User: This site on a Bacteroides acyltransferase poses a chemical problem: a helix exposes greasy and aromatic side chains among arginines and lysines. How can a minibinder cover that surface while accommodating the charges?

Target: MEKRTLRQHLSRLVRCFYTYFYLKSLKGMDIGKNCSVAKSATMERAYPKSIHIGDNSRISIEAMVLGHDFFRGKEQSDTFIGHNTVIGGRSIVLPGLKIGNHVFVGAGAVVTKDIPDHCLVAGNPAKIVRVGIELNDHYQIINHGTRPEKNN

Starting binder: SFLAFFDPDDENVDEKIDSRADQLEDFIAGTEGSDLLIRLFRIASRFLVNFPPDVAQEFFDALLDDDEEAYQRLRNSYPEVRALLDELEGIVNQ

A model of the two together, with the target as the first chain:
Amino acid sequence: MEKRTLRQHLSRLVRCFYTYFYLKSLKGMDIGKNCSVAKSATMERAYPKSIHIGDNSRISIEAMVLGHDFFRGKEQSDTFIGHNTVIGGRSIVLPGLKIGNHVFVGAGAVVTKDIPDHCLVAGNPAKIVRVGIELNDHYQIINHGTRPEKNN
Amino acid sequence: SFLAFFDPDDENVDEKIDSRADQLEDFIAGTEGSDLLIRLFRIASRFLVNFPPDVAQEFFDALLDDDEEAYQRLRNSYPEVRALLDELEGIVNQ
């Protein structure tokens, strides 16, 4: 399954081009090196400079990353995603949040609060499910951490 | 649009393609298969600057959407797309 067709190689190339030349260079999103943003992801359109993504991070298919909060009368609420962090498929990151480094947002999660470094979160609203996780530079968890056992 | 970055009548088009390839390479360094992707980018860009704009846009959209059916339709419908893909197939199969 590691062998890609020509079309698959070209599609991957076009996604890299989309991330770097369209989102970062043209729209001005603050995107670090070695990031991957799925075409189907909804990245903030009205205020693209409000989105900040650290190195080695992935925004997965149909995820939504917002950077404005018109409900509170603010036109721009900067959203920060750290390095080595994955925003899972069909998840939602509400505007104005700080997502730490080495964070994994589970598929379908709705992130409503800041997330500390090294956390796996899941659910709607998203809650911390594991702590002490680590991701490599290829968007994969390499240390699965432990359950948060405090206050049990 | 993507095609606004390249002008086939620009005497410096090859230098601009190479500059964009260097920028993309810096962005994706360390990614699996990045050398192949950059080689594909350099060659495909030189073909794409000479495509009719509508054909180039359809091709880009088909790839961005992972749309295999549209990809095959474009390959079968446009000689310029087929010529590009035949060239790239030789590289991927080396």
């Amino acid at each position: 399954m590691e062998k890609r067709t020509l079309r698959q190689h070209l599609s991957r190339l076009v996604r890299c081009f989309y991330t770097y030349f369209y989102l970062k260079s043209l729209k001005g999103m603050d995107i670090g090196k070695n990031c991957s943003v799925a075409k189907s992801a909804t990245m903030e359109r009205a205020y693209p400079k409000s989105i900040h993504i650290g190195d080695n991070s992935r925004i997965s298919i149909e995820a939504m990353v917002l950077g404005h909060d018109f409900f509170r009368g603010k036109e721009q609420s900067d959203t920060f995603i750290g390095h080595n962090t994955v925003i899972g498929g069909r998840s939602i990151v509400l505007p104005g949040l700080k997502i730490g480094n080495h964070v994994f947002v589970g598929a379908g999660a709705v992130v409503t609060k800041d997330i500390p470094d090294h956390c796996l979160v899941a659910g709607n609203p998203a809650k911390i499910v594991r702590v002490g996780i680590e991701l490599n530079d290829h968007y994969q968890i390499i240390n699965h951490g432990t359950r948060p056992e405090k206050n049990n | 649009s993507f095609l606004a970055f390249f002008d086939p009548d620009d005497e410096n088009v090859d230098e601009k393609i190479d500059s964009r390839a260097d920028q993309l390479e810096d962005f994706i360094a360390g990614t699996e298969g990045s050398d192949l992707l950059i080689r594909l980018f350099r060659i495909a860009s030189r073909f794409l600057v000479n495509f009719p704009p509508d054909v180039a846009q359809e091709f880009f959209d088909a790839l961005l959407d992972d749309d295999e059916e549209a990809y095959q339709r474009l390959r079968n419908s446009y000689p310029e797309v087929r010529a590009l893909l035949d060239e790239l197939e030789g590289i991927v199969n080396q």

Reply: The starting design lays hydrophobic side chains along that helix and sets acidic ones beside target Arg7, Lys33 and Lys39. Every structure and binding outcome discussed here is computed, not measured.

User: What does E68A+E89Q do in the first round?

Reply: Binder Glu68, in helix 4, forms a salt bridge with target Arg7, and Glu89, in helix 5, rests against target Leu6. Predicted affinity rises, making this the incumbent, the best design so far and the base for further changes. Ala68 and Gln89 touch the same partners without the bridge, so the contacts don't readily explain the gain.

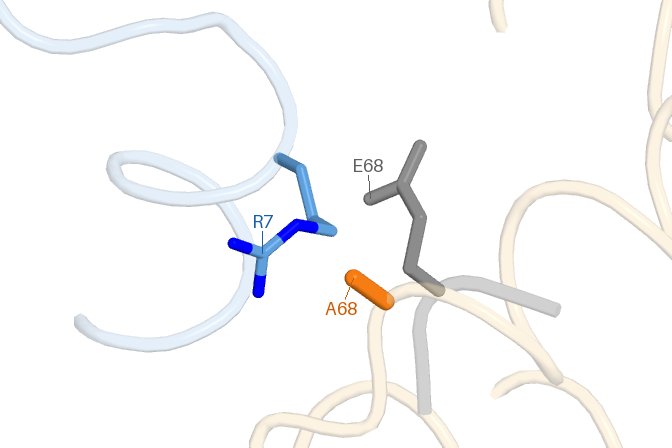
E68A beside target Arg7, with the old side chain gray, the new one orange and the target residue blue. Here and below, any dashes link polar atoms that lie close in one sampled model; some don't hold up in repeat predictions, and the text doesn't count them.

User: What about F27L+L37A?

Reply: Binder Phe27, in helix 1, touches target Tyr20 and Lys24 and hydrogen-bonds to target Asn34, backbone to backbone. Leu37, in binder helix 2, meets target Arg12 and Leu13. This is a far poorer predicted binder. Leu27 touches target Cys16 and Tyr20 but lacks the backbone bond, while Ala37 keeps only Leu13. Either loss could be responsible.

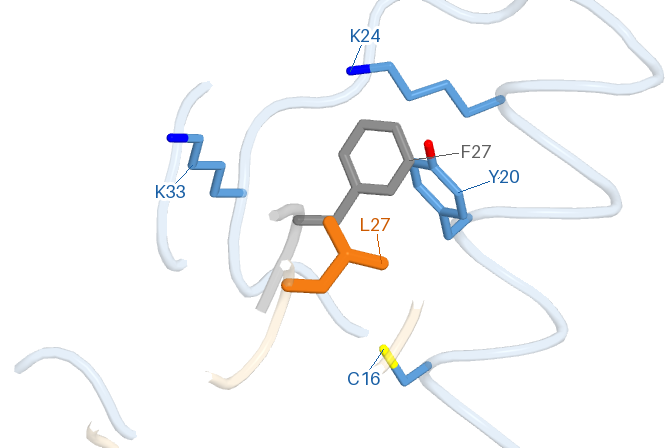
F27L with target Cys16, Tyr20, Lys24 and Lys33.

User: And A4E+F27A+D54E?

Reply: Phe27 is replaced again, along with binder Ala4 in the opening loop and Asp54 in helix 3, both without lasting target contacts. Predicted affinity falls. Ala27 retains target Tyr20 and the Asn34 bond, but binder Gly30 and Thr31 lose their backbone bonds to Asn34, suggesting a loosened loop.

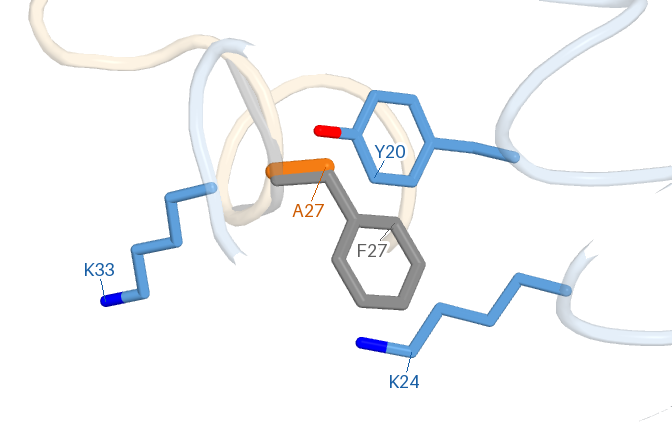
F27A with target Tyr20, Lys24 and Lys33.

User: How does D26P+L63A fare?

Reply: Binder Asp26, in helix 1, pairs with target Lys33. Leu63, in binder helix 3, sits against target Leu10, Ser11 and Val14. Predicted affinity falls sharply, and the binder cannot be placed reliably enough to read its contacts. Proline may distort the helix, alanine may leave a hydrophobic gap, or both.

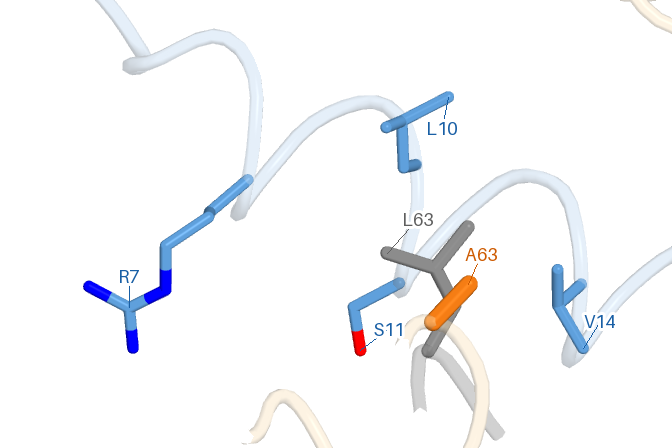
L63A with target Arg7, Leu10, Ser11 and Val14.

User: What happens with D66Q+Q89H?

Reply: Asp66, in a binder loop, makes a salt bridge to target Arg7 and a hydrogen bond to target Ser11, while Gln89 touches target Leu6. The result is a poorer predicted binder. His89 keeps its partner, but Gln66 only grazes target Arg7, Ser11 and Arg15. Losing the charge pair is a plausible cause, though it isn't isolated.

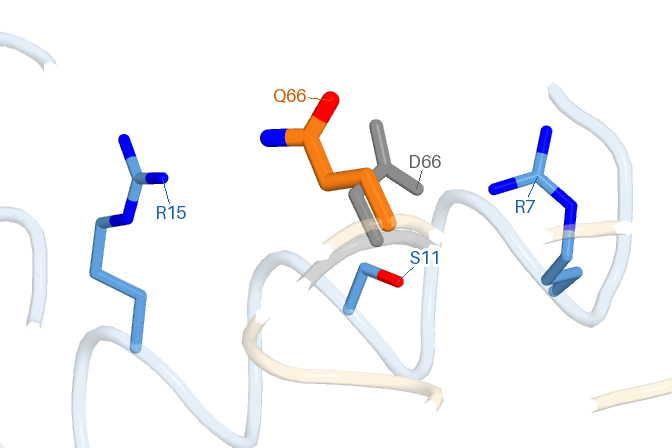
D66Q with target Arg7, Ser11 and Arg15.

User: What comes of F2A+E32D?

Reply: Both positions lie in binder loops. Phe2 covers target Phe17 and Phe21, and Glu32 has a salt bridge to target Arg4 and a backbone hydrogen bond with target Arg12. Predicted affinity falls. Ala2 holds no contact, and the shorter Asp32 trades its partners for target His138. Lost hydrophobic cover and a rearranged loop may both contribute.

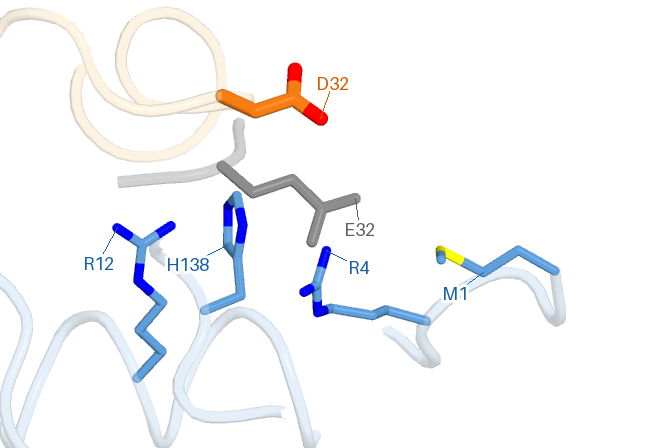
E32D with target Met1, Arg4, Arg12 and His138.

User: And F27Y+V92A?

Reply: Binder Phe27 lies against target Tyr20 and Lys24, and Val92, in helix 5, against target His9. Predicted affinity is about level, so the incumbent stays. Tyr27 preserves the old contacts, backbone bond included, while Ala92 merely brushes target Leu6. The added hydroxyl seems tolerated and the valine contact dispensable.

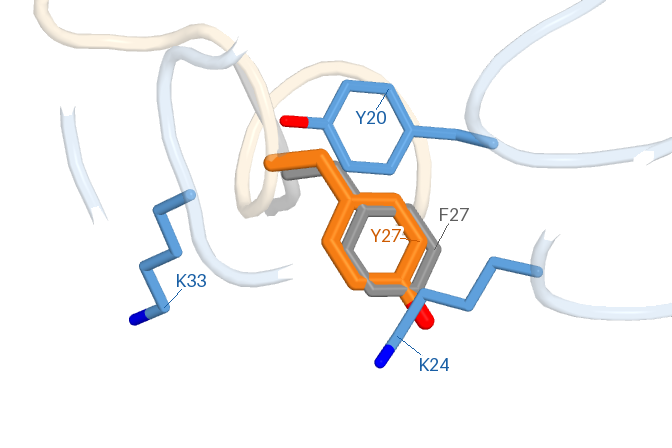
F27Y with target Tyr20, Lys24 and Lys33.

User: How about A29V+Y71F?

Reply: Binder Ala29, in a loop, skims target Asn34, and Tyr71, in helix 4, leans on target Arg7. Together the changes give a poorer predicted binder. Phe71 still meets Arg7, but Val29 now grazes target Lys33, whose salt bridge to binder Asp26 disappears, as does the bond from binder Gly30 to Asn34. The branched valine may disturb the loop.

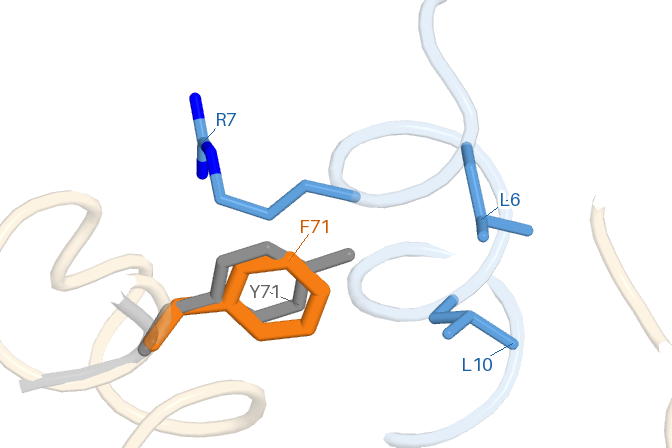
Y71F with target Leu6, Arg7 and Leu10.

User: What does F5L+L88F do?

Reply: Binder Phe5, in the opening loop, lightly touches target Phe17 and Phe21, while Leu88, in helix 5, fits against target Leu6 and Leu10. Predicted affinity falls steeply. Leu5 contacts Phe17 and Phe88 keeps both leucines, so the local contacts don't explain it. The bulkier ring might nudge the binder, since its distant loop loses backbone bonds to target Asn34.

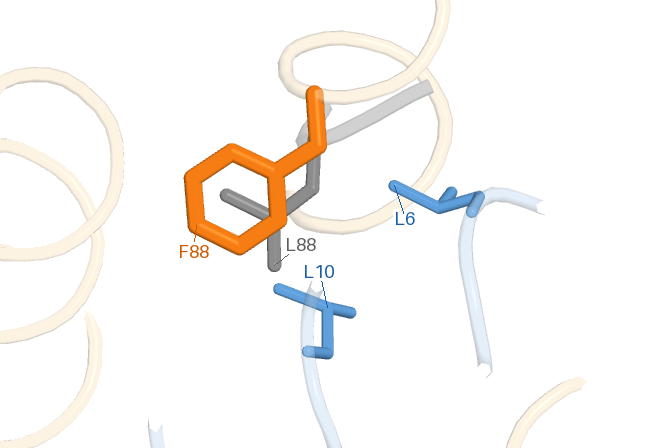
L88F with target Leu6 and Leu10.

User: And the round with F2W+F27Q?

Reply: Binder Phe2 covers target Phe17 and Phe21, and Phe27 meets target Tyr20 and Lys24. Predicted affinity hardly moves, and neither change is kept. Trp2 touches Phe17. Gln27 stays against Tyr20, hydrogen-bonds to Lys24 and retains the backbone bond to target Asn34, which suggests that this position needs no ring.

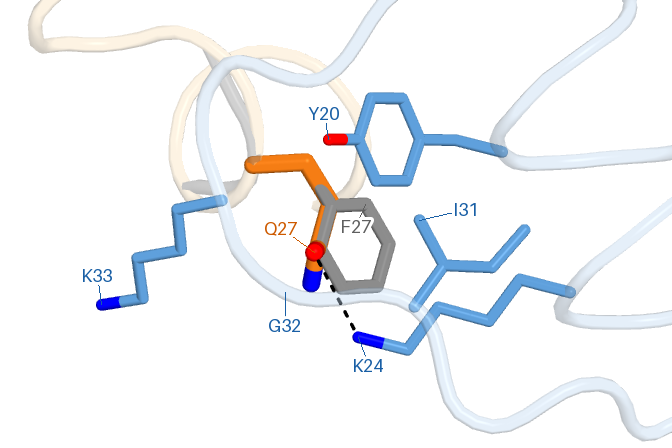
F27Q with target Tyr20, Lys24, Ile31, Gly32 and Lys33.

User: What about L24I+E32Q?

Reply: Binder Leu24, in helix 1, nestles among target Cys16, Tyr20 and Phe21, while Glu32 engages target Arg4 and Arg12. This design is a poorer predicted binder. Ile24 touches target Phe17 and Phe21 instead, and Gln32 only skims target Arg12 and His138. Branching nearer the backbone may suit position 24 less well, or the lost bonds at 32 may matter more.

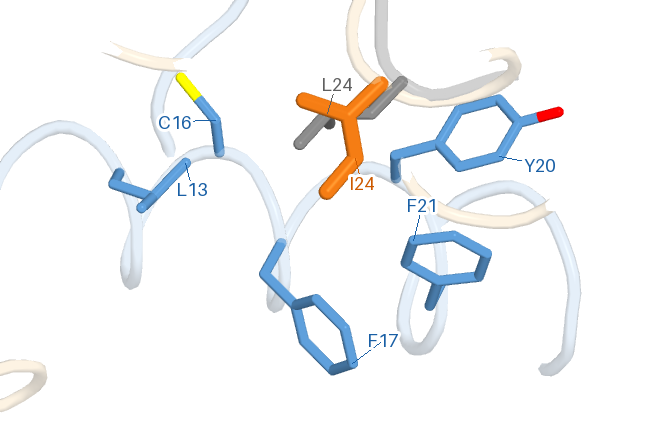
L24I with target Leu13, Cys16, Phe17, Tyr20 and Phe21.

User: How does F2L+A29P turn out?

Reply: Binder Phe2 rests on target Phe17 and Phe21, and Ala29 is just within reach of target Asn34. Predicted affinity is essentially unchanged, and the incumbent stands. Leu2 meets target Phe17 and Tyr22. Pro29 touches target Lys33, which swaps its salt bridge with binder Asp26 for a backbone hydrogen bond. The exchanges may roughly cancel.

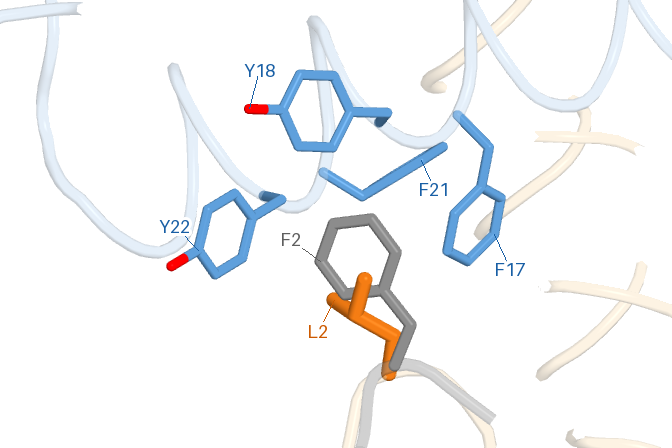
F2L with target Phe17, Tyr18, Phe21 and Tyr22.

User: And E32M+F41M?

Reply: Binder Glu32 links its loop to target Arg4 and Arg12, and Phe41, in helix 2, presses on target Leu13 and Phe17. There is a large fall in predicted affinity. The binder shifts on the target, with each methionine touching only Leu13. A flexible chain may be a poor substitute for the ring at 41, though the loop also loses its polar links.

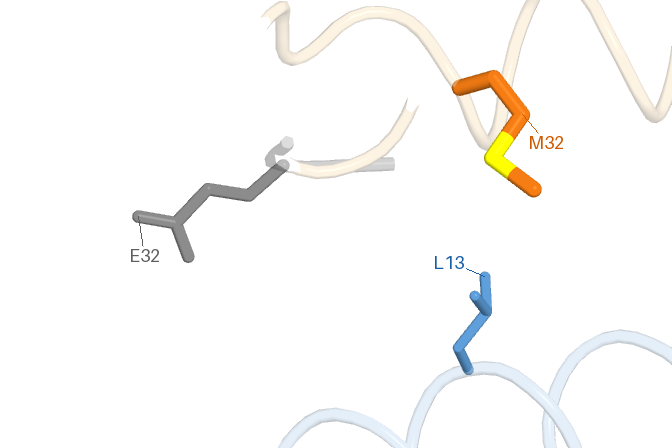
E32M with target Leu13, the old binder overlaid on the new pose.

User: What follows from F2I+L64I?

Reply: Binder Phe2 lies over target Phe17 and Phe21, and Leu64, in helix 3, touches target Val14, Tyr18 and Lys39. Predicted affinity falls. Ile2 keeps only Phe17, while Ile64 adds target Arg15 and a backbone bond to Lys39. Elsewhere, backbone bonds to target Asn34 and the bridge to target Arg4 vanish, perhaps outweighing those additions.

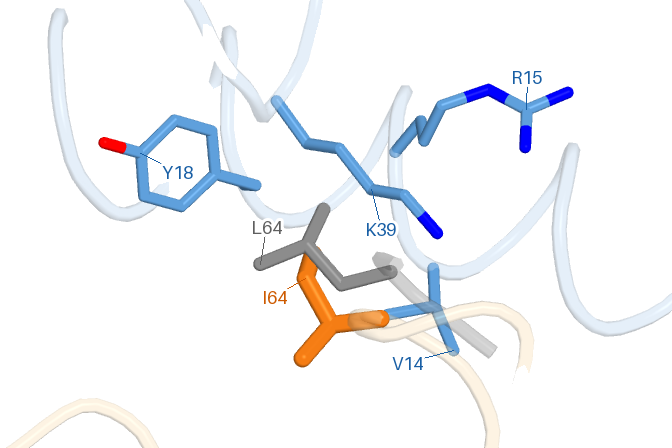
L64I with target Val14, Arg15, Tyr18 and Lys39.

User: What about F27A+T31M?

Reply: Binder Phe27 touches target Tyr20 and Lys24, and Thr31, in the following loop, hydrogen-bonds to target Asn34. This is a better predicted binder and becomes the incumbent. Ala27 keeps Tyr20, both positions keep backbone bonds to Asn34, and Met31 spreads across target Cys16, Asn34 and Cys35. Because F27A also appears in a losing round, methionine's longer nonpolar reach is the likelier source of the gain, although alanine may make room for it.

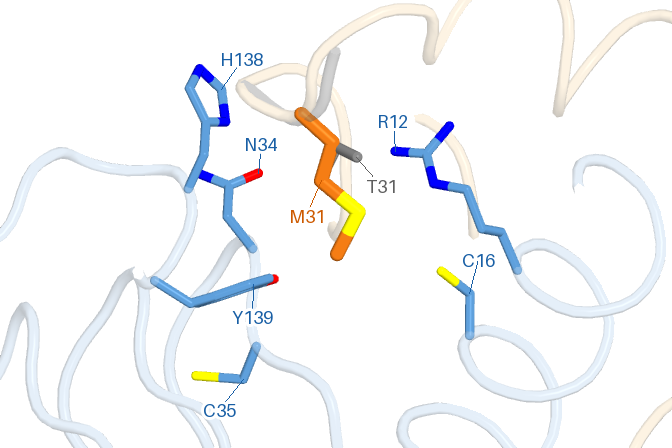
T31M with target Arg12, Cys16, Asn34, Cys35, His138 and Tyr139.

User: How does E32Y+A68E+Y71Q fare?

Reply: In this incumbent, binder Glu32 has only its backbone bond with target Arg12, while Ala68 and Tyr71 both touch target Arg7. Predicted affinity rises, and all three changes are carried forward. Tyr32 preserves the backbone bond and lies against target His138, Glu68 restores the Arg7 salt bridge, and Gln71 loses steady contact. The new ring or the charge pair could help, but this round cannot separate them.

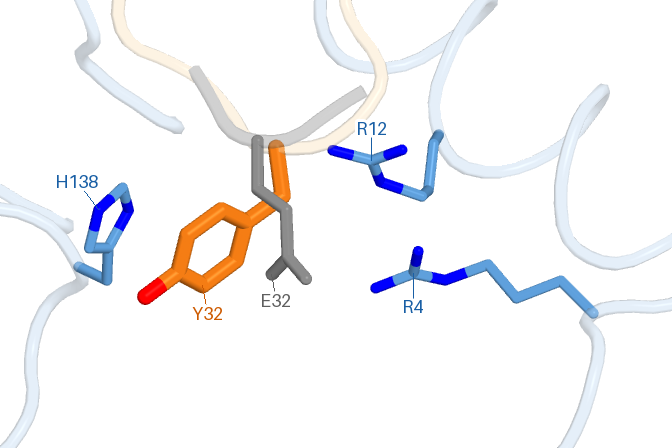
E32Y with target Arg4, Arg12 and His138.

User: And E68A+E87R?

Reply: Binder Glu68 bridges to target Arg7, whereas Glu87, in binder helix 5, has no regular target partner. Predicted affinity stays about the same, so the incumbent remains. Ala68 still touches Arg7, and binder Arg87 gains no lasting contact. This bridge therefore seems to add little, which points tentatively to the other changes as the source of the previous gain.

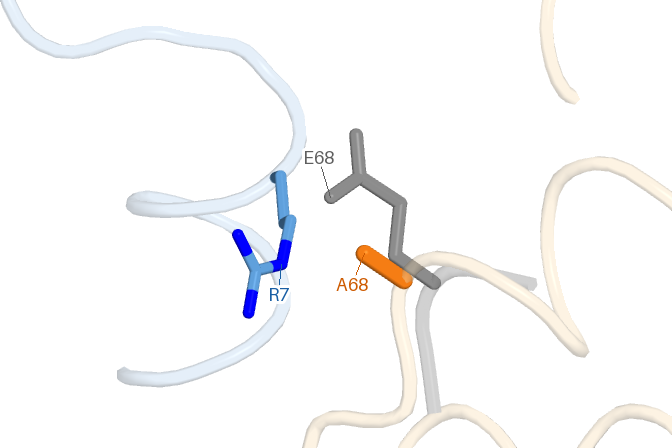
E68A with target Arg7.

User: Which design is best overall?

Reply: The incumbent from the E32Y+A68E+Y71Q round is a far better predicted binder than the start, with a confidently modelled interface. Position 68 is back to glutamate, so the net changes are F27A+T31M+E32Y+Y71Q+E89Q.

Final binder: SFLAFFDPDDENVDEKIDSRADQLEDAIAGMYGSDLLIRLFRIASRFLVNFPPDVAQEFFDALLDDDEEAQQRLRNSYPEVRALLDELQGIVNQ

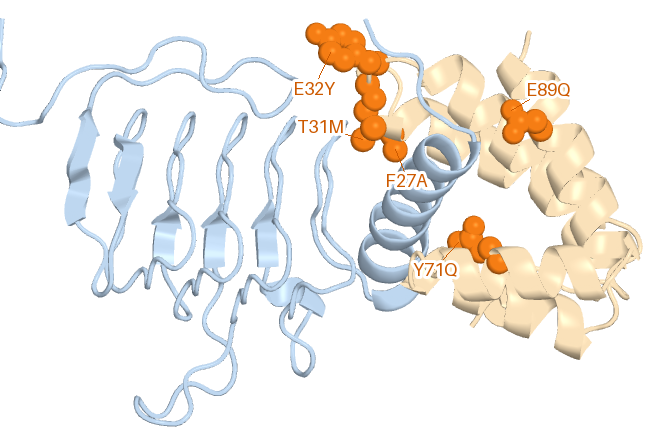
The final complex, with the target pale blue, the binder pale orange and side chains that differ from the start as orange spheres.

User: So what does this target want from a binder?

Reply: The predictions favor hydrophobic cover along the target helix from Leu6 to Phe21, supplied by binder leucines at 24, 37, 63, 64 and 88 and phenylalanines at 5, 41 and 60. Rounds that shrink, enlarge or rebranch members of this set all lower predicted affinity, though always alongside another change.

They also favor backbone hydrogen bonds from the end of binder helix 1 and the following loop to target Asn34 and Arg12, bonds that many poorer designs lose. Binder position 27 accepts phenylalanine, tyrosine or glutamine, or alanine when methionine at 31 reaches target Cys16. At binder position 32, glutamate and tyrosine keep the Arg12 bond, with tyrosine adding contact to target His138, whereas designs with aspartate, glutamine or methionine lose it.

Charge appears to matter selectively: beside target Arg7, binder Asp66 looks worth keeping, while Glu68 looks optional. On these predictions, the changes to avoid are those that reshape the hydrophobic face or unseat the loop from target Asn34, even when they add contacts nearby.